Researcher: How does a nanobody grip a surface that mixes exposed charges with small nonpolar patches, when burying a charge costs it its water? The target is SarS, a transcriptional regulator from Staphylococcus aureus.

The target sequence: MKYNNHDKIRDFIIIEAYMFRFKKKVKPEVDMTIKEFILLTYLFHQQENTLPFKKIVSDLCYKQSDLVQHIKVLVKHSYISKVRSKIDERNTYISISEEQREKIAERVTLFDQIIKQFNLADQSESQMIPKR

The starting nanobody: QVQLVESGGGLVQPGGSLRLSCVASGFTSDYTLVNWFRQAPGKEREFVAGVYILDDYVYYADSVKGRFTVSRDDAKNTVYLQMNSLKPEDTGVYYCKRLDFLRREKLWGQGTQVTVSS

Structure prediction before any mutation:
Amino acid sequence: MKYNNHDKIRDFIIIEAYMFRFKKKVKPEVDMTIKEFILLTYLFHQQENTLPFKKIVSDLCYKQSDLVQHIKVLVKHSYISKVRSKIDERNTYISISEEQREKIAERVTLFDQIIKQFNLADQSESQMIPKR
Amino acid sequence: QVQLVESGGGLVQPGGSLRLSCVASGFTSDYTLVNWFRQAPGKEREFVAGVYILDDYVYYADSVKGRFTVSRDDAKNTVYLQMNSLKPEDTGVYYCKRLDFLRREKLWGQGTQVTVSS
């Protein structure tokens, strides 16, 4: 059976409702936006200790102006550091020390715990799909 | 009480290999970061490599990337550091640090000596 446009619309409704409920759950527990949390988790899982800003723009589906603001918040709270190239100041890098990685891992742990506690399948499915 | 024991150090010639072990005794959780550090005499302790157990995410200091490999045996509560192509500058006492974020525990092992010399 093919995945038709009706199935796609239904799935988008379910995903939107799921994300709405998840954002409400996350914000009071972690004191940050979901986009900031996603950015932090992305950075945690990168192989490199220093990343070009251009790579982050390329890998994530954020507006560049929003990404800049999210990075500012994470720098302000000492999760990550911003480094400019001495040779070419157009090149901005994000660096993560081992101490920062430990701080980030604590947040990733909290995120995983929130996800495991977020039992959506039975209750949320009936709430997400409007009854006539 | 959880304790960490490093082992596998020794004397090796340049270009040689060693495999270090970090064994935890007691209960631990998957929400654990295990980092390897090393310290040469008269120098500050420096990060070498690490792993976040929950998702098997492994990361390396630039000085060891491509030469060292982290692996693990969860049944034995053990994290390994495979050190290949060893250089004299790899000489030092190697420590593991285990951070269990669910149990809120930070532990250091007592260290194992690695000496790379002709």

Modeller: The site is mostly helical. The target offers acidic E98, E102, E106 and D112, basic R101 and K116, nonpolar F44, A105 and V108, and a polar loop from Q46 to N49. Numbering is sequential along each chain, not an antibody scheme. All structures and outcomes here come from computation, not from an assay.

Researcher: Is the candidate with Y57H, in the binder's CDR2, predicted to bind more strongly?

Modeller: Yes, it appears to, and it becomes the best design so far. Tyrosine lies against the target's F44, H45 and Q46, hydrogen-bonding to R101 and the F44 and Q46 backbone. Histidine keeps only the F44 bond and the packing on F44 and H45, while the binder's D62 gains a bond to the target's N49. Perhaps the smaller ring lets the binder settle better.

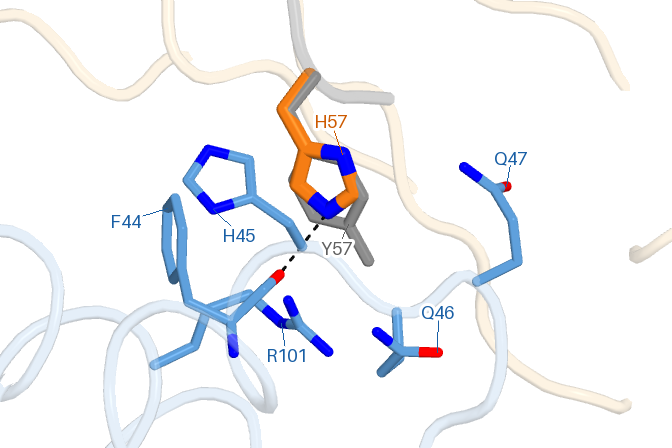
Y57H beside the target's F44, H45, Q46 and R101, with the old side chain gray, the new one orange and target residues blue. Only one of the repeated predictions is pictured each time, with dashes for its possible hydrogen bonds; the text counts only contacts that most of the models share.

Researcher: Does L33Y, in CDR1, give the target a stronger partner than the best design so far?

Modeller: No, a far weaker one is predicted. Leucine rests on the target's E102 and A105, and with tyrosine no reliable complex emerges. The ring may be too bulky there.

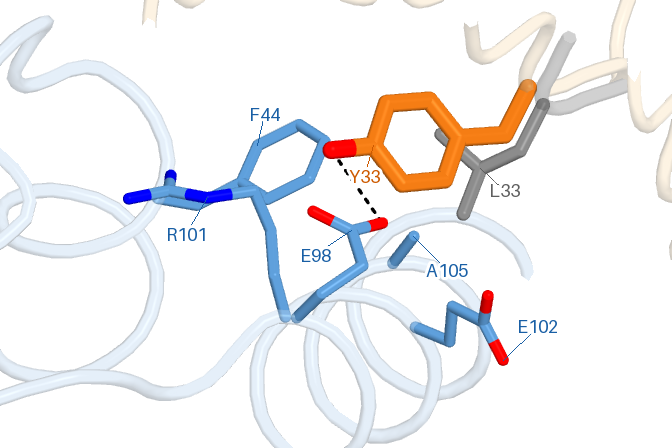
L33Y near the target's R101, E102 and A105.

Researcher: Does Y31F, also in CDR1, make the binder stickier?

Modeller: No, far less sticky in the prediction. Tyrosine touches the target's T109, D112 and Q113 and hydrogen-bonds to D112 and K116. Phenylalanine leaves the binding mode uncertain, suggesting that those charged partners need the hydroxyl.

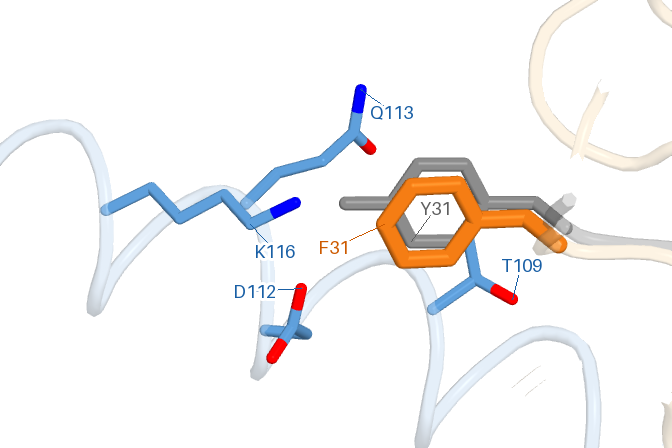
Y31F with the target's T109, D112, Q113 and K116.

Researcher: Does F101K, in CDR3, leave affinity intact?

Modeller: No, predicted affinity drops sharply. Phenylalanine covers the target's A105, E106 and T109, whereas the lysine candidate has no dependable placement. Despite the nearby acids, a flexible charged chain seems a poor replacement for a flat ring.

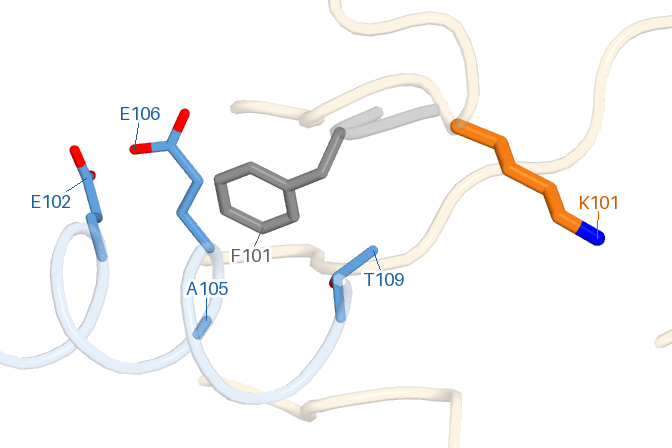
F101K laid onto the earlier design's pose, near the target's E102, A105, E106 and T109.

Researcher: Summarise the binding consequence of F101Y.

Modeller: Enhanced predicted binding, so the substitution joins Y57H in the best design so far. Tyrosine covers the same three target residues and adds a hydrogen bond to the backbone of E102. It probably helps by supplying a polar anchor without giving up the ring.

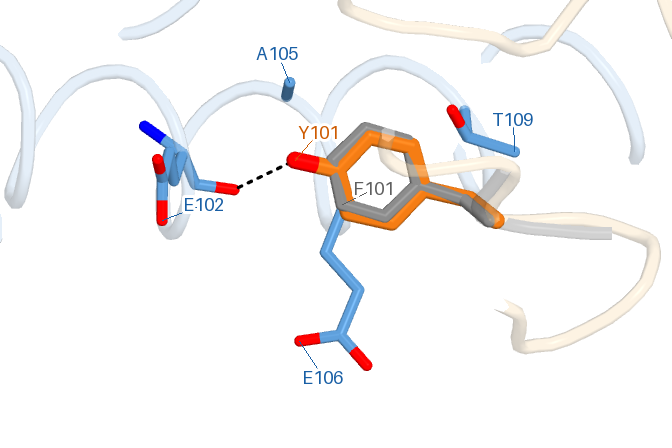
F101Y with the target's E102, A105, E106 and T109.

Researcher: Is binding preserved with K97N, in CDR3?

Modeller: No, it is predicted to be greatly reduced. Lysine forms a salt bridge with the target's E102, which the shorter, neutral asparagine hardly reaches. The binder's H57 also loses its packing on F44, and its K65 loses a bond to the Q47 backbone, so the salt bridge may steady the wider interface.

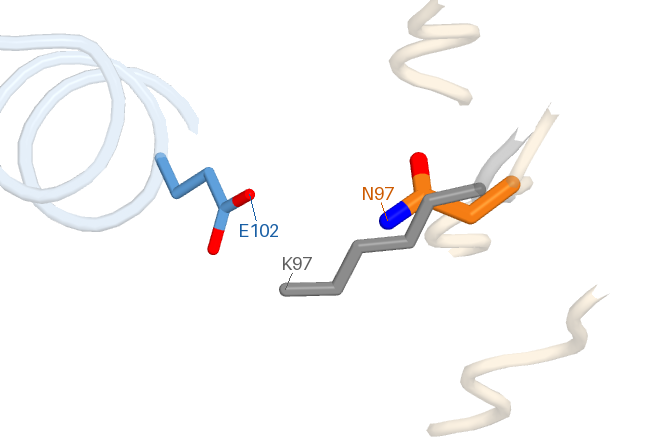
K97N with the target's E102.

Researcher: Is Y52F, in CDR2, predicted to bind more strongly?

Modeller: No, it appears comparable, and tyrosine stays. Both rings sit against the target's F44, A105 and V108, and only the hydrogen bond to T109 disappears. Nonpolar packing seems to matter more here than the hydroxyl.

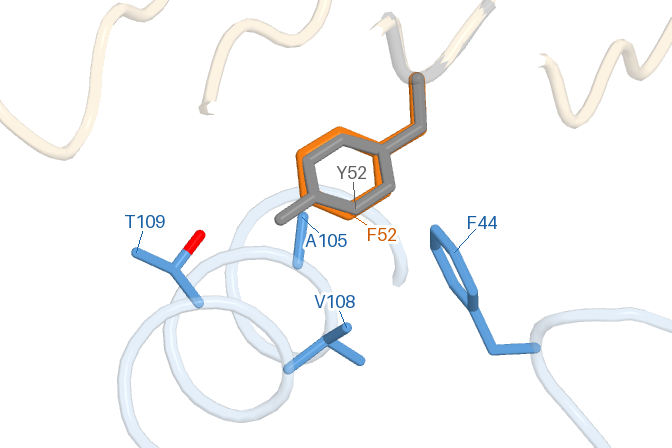
Y52F with the target's F44, A105, V108 and T109.

Researcher: Could you check whether K97H gives the target a stronger partner?

Modeller: No, a far weaker one is expected. Where lysine pairs with the target's E102, histidine yields no trustworthy pose. Like asparagine it is shorter, and it is mostly uncharged, so reach and positive charge both plausibly matter.

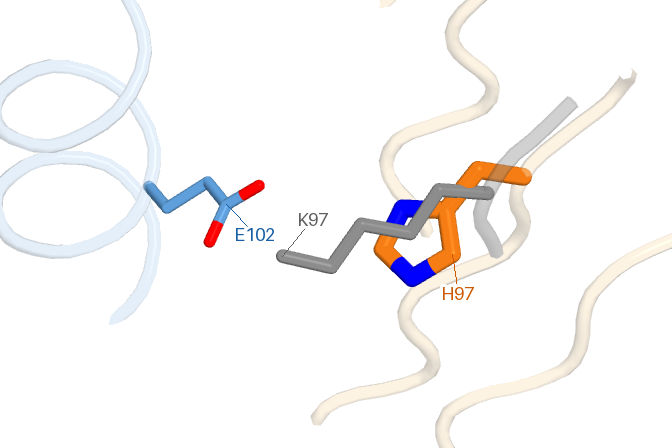
K97H with the target's E102.

Researcher: Does V58T, in CDR2, make the binder stickier?

Modeller: No, about equally sticky in the prediction, so valine remains. These similarly shaped residues both only graze the target's Q47, which probably leaves the new hydroxyl little to do.

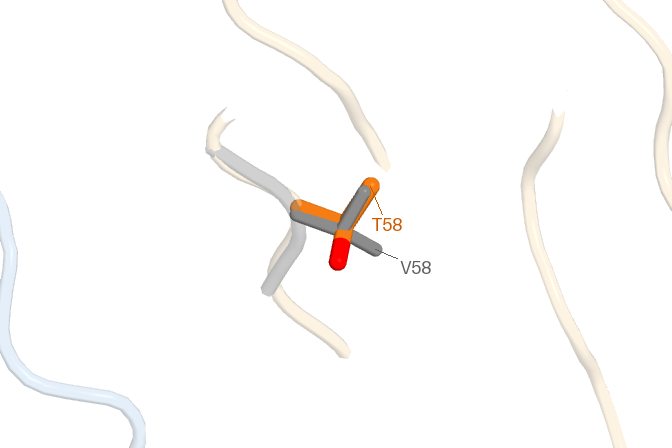
V58T, with no target residue close enough to be drawn.

Researcher: Does Y59D, in CDR2, leave affinity intact?

Modeller: No, computed affinity falls steeply. Tyrosine lies against the target's R101, and with aspartate the complex is no longer confidently placed. An opposite charge apparently cannot replace a broad ring against that arginine.

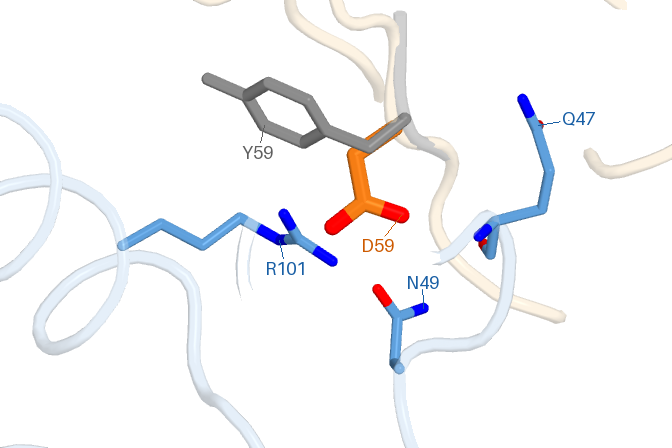
Y59D laid onto the earlier design's pose, near the target's Q47, N49 and R101.

Researcher: What is the binding consequence of F27Y, in CDR1?

Modeller: Essentially unaltered predicted binding, and the substitution is not kept. Neither ring makes lasting contact with the target, consistent with a position outside the interface.

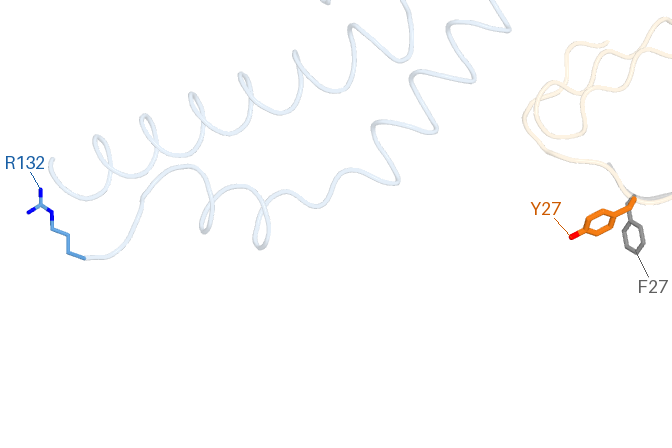
F27Y with the target's R132.

Researcher: Is binding preserved with D55N, in CDR2?

Modeller: No, predicted binding is reduced. Aspartate both hydrogen-bonds to the target's H45 and packs against it, while asparagine keeps only the bond. The looser fit may be responsible.

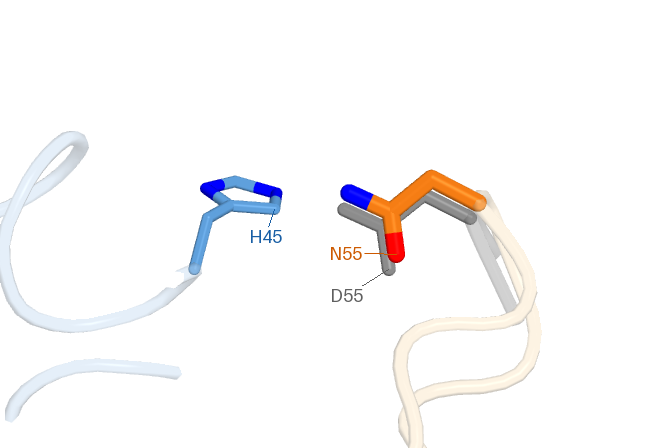
D55N with the target's H45.

Researcher: With Y101 now in the binder, is L33Y predicted to bind more strongly?

Modeller: No, it again appears to bind far more weakly. Leucine's fit against the target's E102 and A105 gives way to an unresolved binding mode, reinforcing the inference that space is tight.

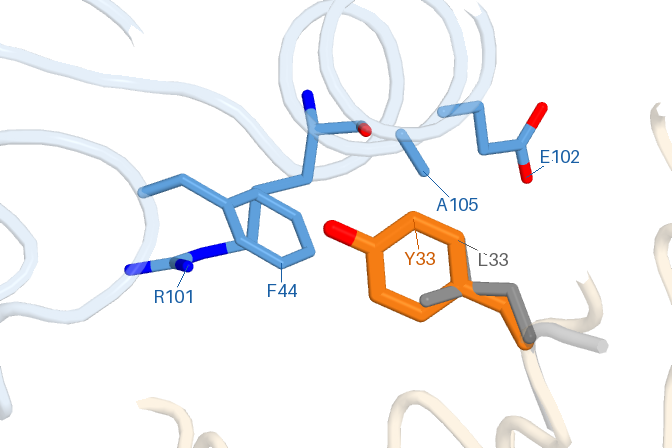
L33Y laid onto the earlier design's pose, near the target's F44, R101, E102 and A105.

Researcher: Do I53S, D55T and H57F together, all in CDR2, give the target a stronger partner?

Modeller: Yes, a stronger one is predicted, and all three enter the best design so far. Binder position 53 has no consistent target contact either way. T55 keeps both the bond and the packing with the target's H45, so a negative charge is evidently not essential. F57 gives up histidine's bond to the F44 backbone but spreads across F44, H45, Q46 and Q47. The binder's Y52 gains bonds to the A105 and T109 backbone, and its V58 backbone gains one to Q47. The loop may sit more snugly, but no single substitution can take the credit.

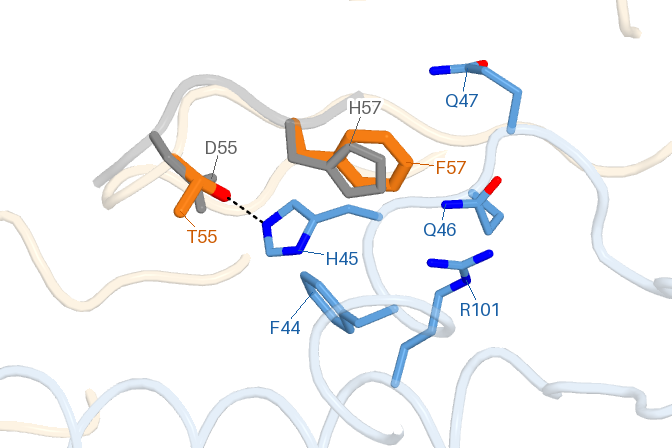
H57F and D55T with the target's F44, H45, Q46, Q47 and R101.

Researcher: Does Y59V make the binder stickier?

Modeller: No, it is modelled as far less sticky. Valine still touches the target's R101, as tyrosine does, but the binder's K97 loses its packing on E102. A small branched group probably supports the arginine less well than a ring.

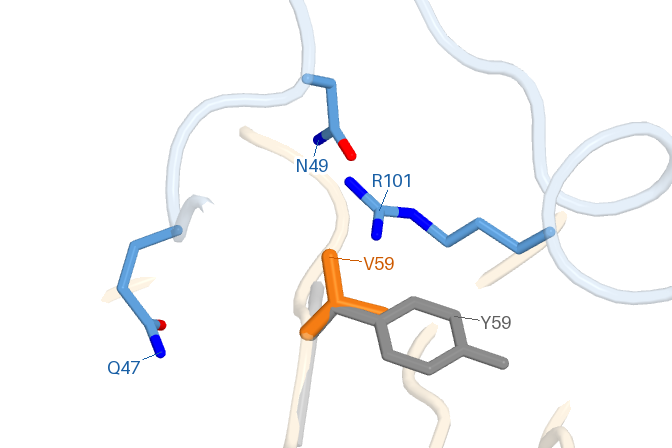
Y59V with the target's Q47, N49 and R101.

Researcher: Does Y52P leave affinity intact?

Modeller: No, predicted affinity drops greatly. Tyrosine fills the target's F44, A105 and V108 patch and bonds to A105 and T109, while proline gives no convincing complex. It removes the aromatic surface and may also distort CDR2.

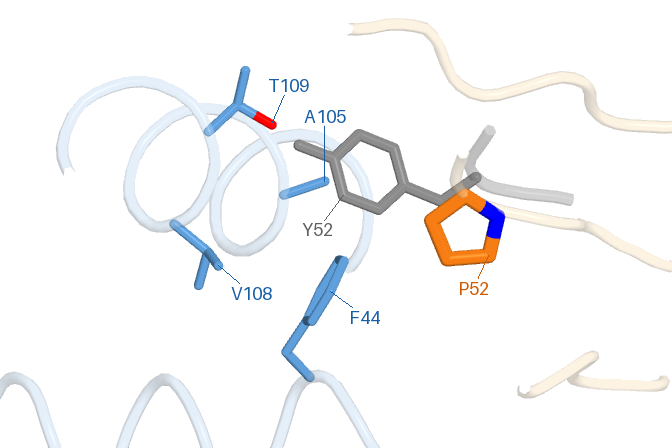
Y52P with the target's F44, A105, V108 and T109.

Researcher: Summarise the binding consequence of Y59Q.

Modeller: Reduced predicted binding, though less severely than with valine. Glutamine keeps tyrosine's packing on the target's R101 and adds hydrogen bonds to R101 and N49. However, the binder loses bonds from N35 to E102, from the Y60 backbone to N49, and from K65 to the Q47 backbone. The local gains seem to come at the neighbours' expense.

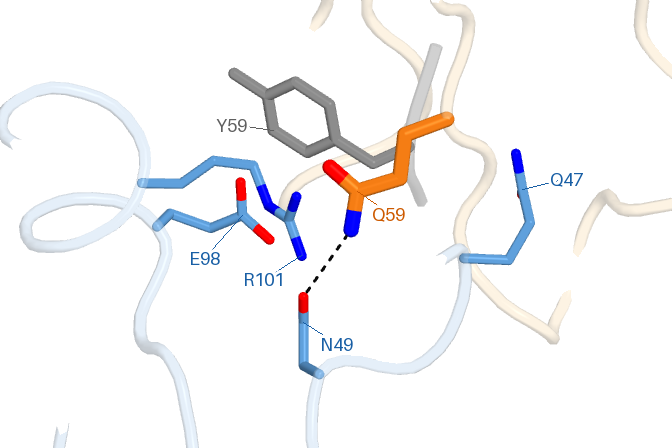
Y59Q with the target's Q47, N49, E98 and R101.

Researcher: Is binding preserved with Y52R?

Modeller: No, it is expected to be greatly reduced. Tyrosine's packing and hydrogen bonds are replaced by no credible docked arrangement. Arginine would bring a charge onto the target's nonpolar F44, A105 and V108, near R101, which is probably unfavourable.

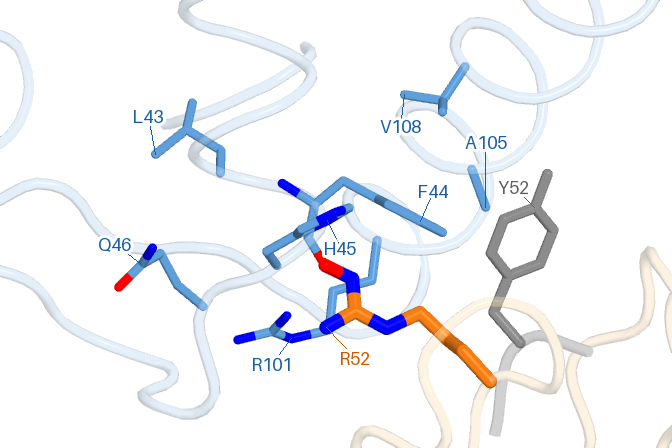
Y52R near the target's F44, R101, A105 and V108.

Researcher: Which design comes out best overall?

Modeller: The one carrying I53S, D55T, Y57F (by way of histidine) and F101Y. It is predicted to bind far better than the starting nanobody, with a confidently modelled interface.

Its sequence: QVQLVESGGGLVQPGGSLRLSCVASGFTSDYTLVNWFRQAPGKEREFVAGVYSLTDFVYYADSVKGRFTVSRDDAKNTVYLQMNSLKPEDTGVYYCKRLDYLRREKLWGQGTQVTVSS

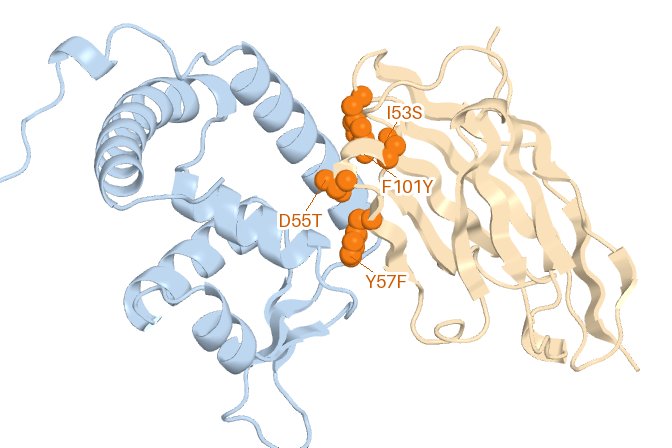
The whole final complex, with the target pale blue, the binder pale orange and side chains that differ from the start as orange spheres.

Researcher: What does this target want from a binder?

Modeller: The predictions favor aromatic rings backed by well-placed polar groups. Binder position 52 needs a ring on the target's F44, A105 and V108, with the hydroxyl apparently optional. Tyrosine is preferred at 59 against R101, at 31 for bonding to D112 and K116, and at 101 for covering the helix while bonding to the E102 backbone. Position 97 wants lysine's long, positive reach to E102, and 33 a compact nonpolar residue such as leucine. Threonine at 55 and phenylalanine at 57 suit the region around H45, though they are supported only together with S53.

The predictions argue against extra bulk at 33, losing the hydroxyl at 31, asparagine at 55, and shorter neutral residues at 97. Above all, avoid trading the rings at 52, 59 or 101 for charged or smaller side chains, even when an opposite charge lies nearby.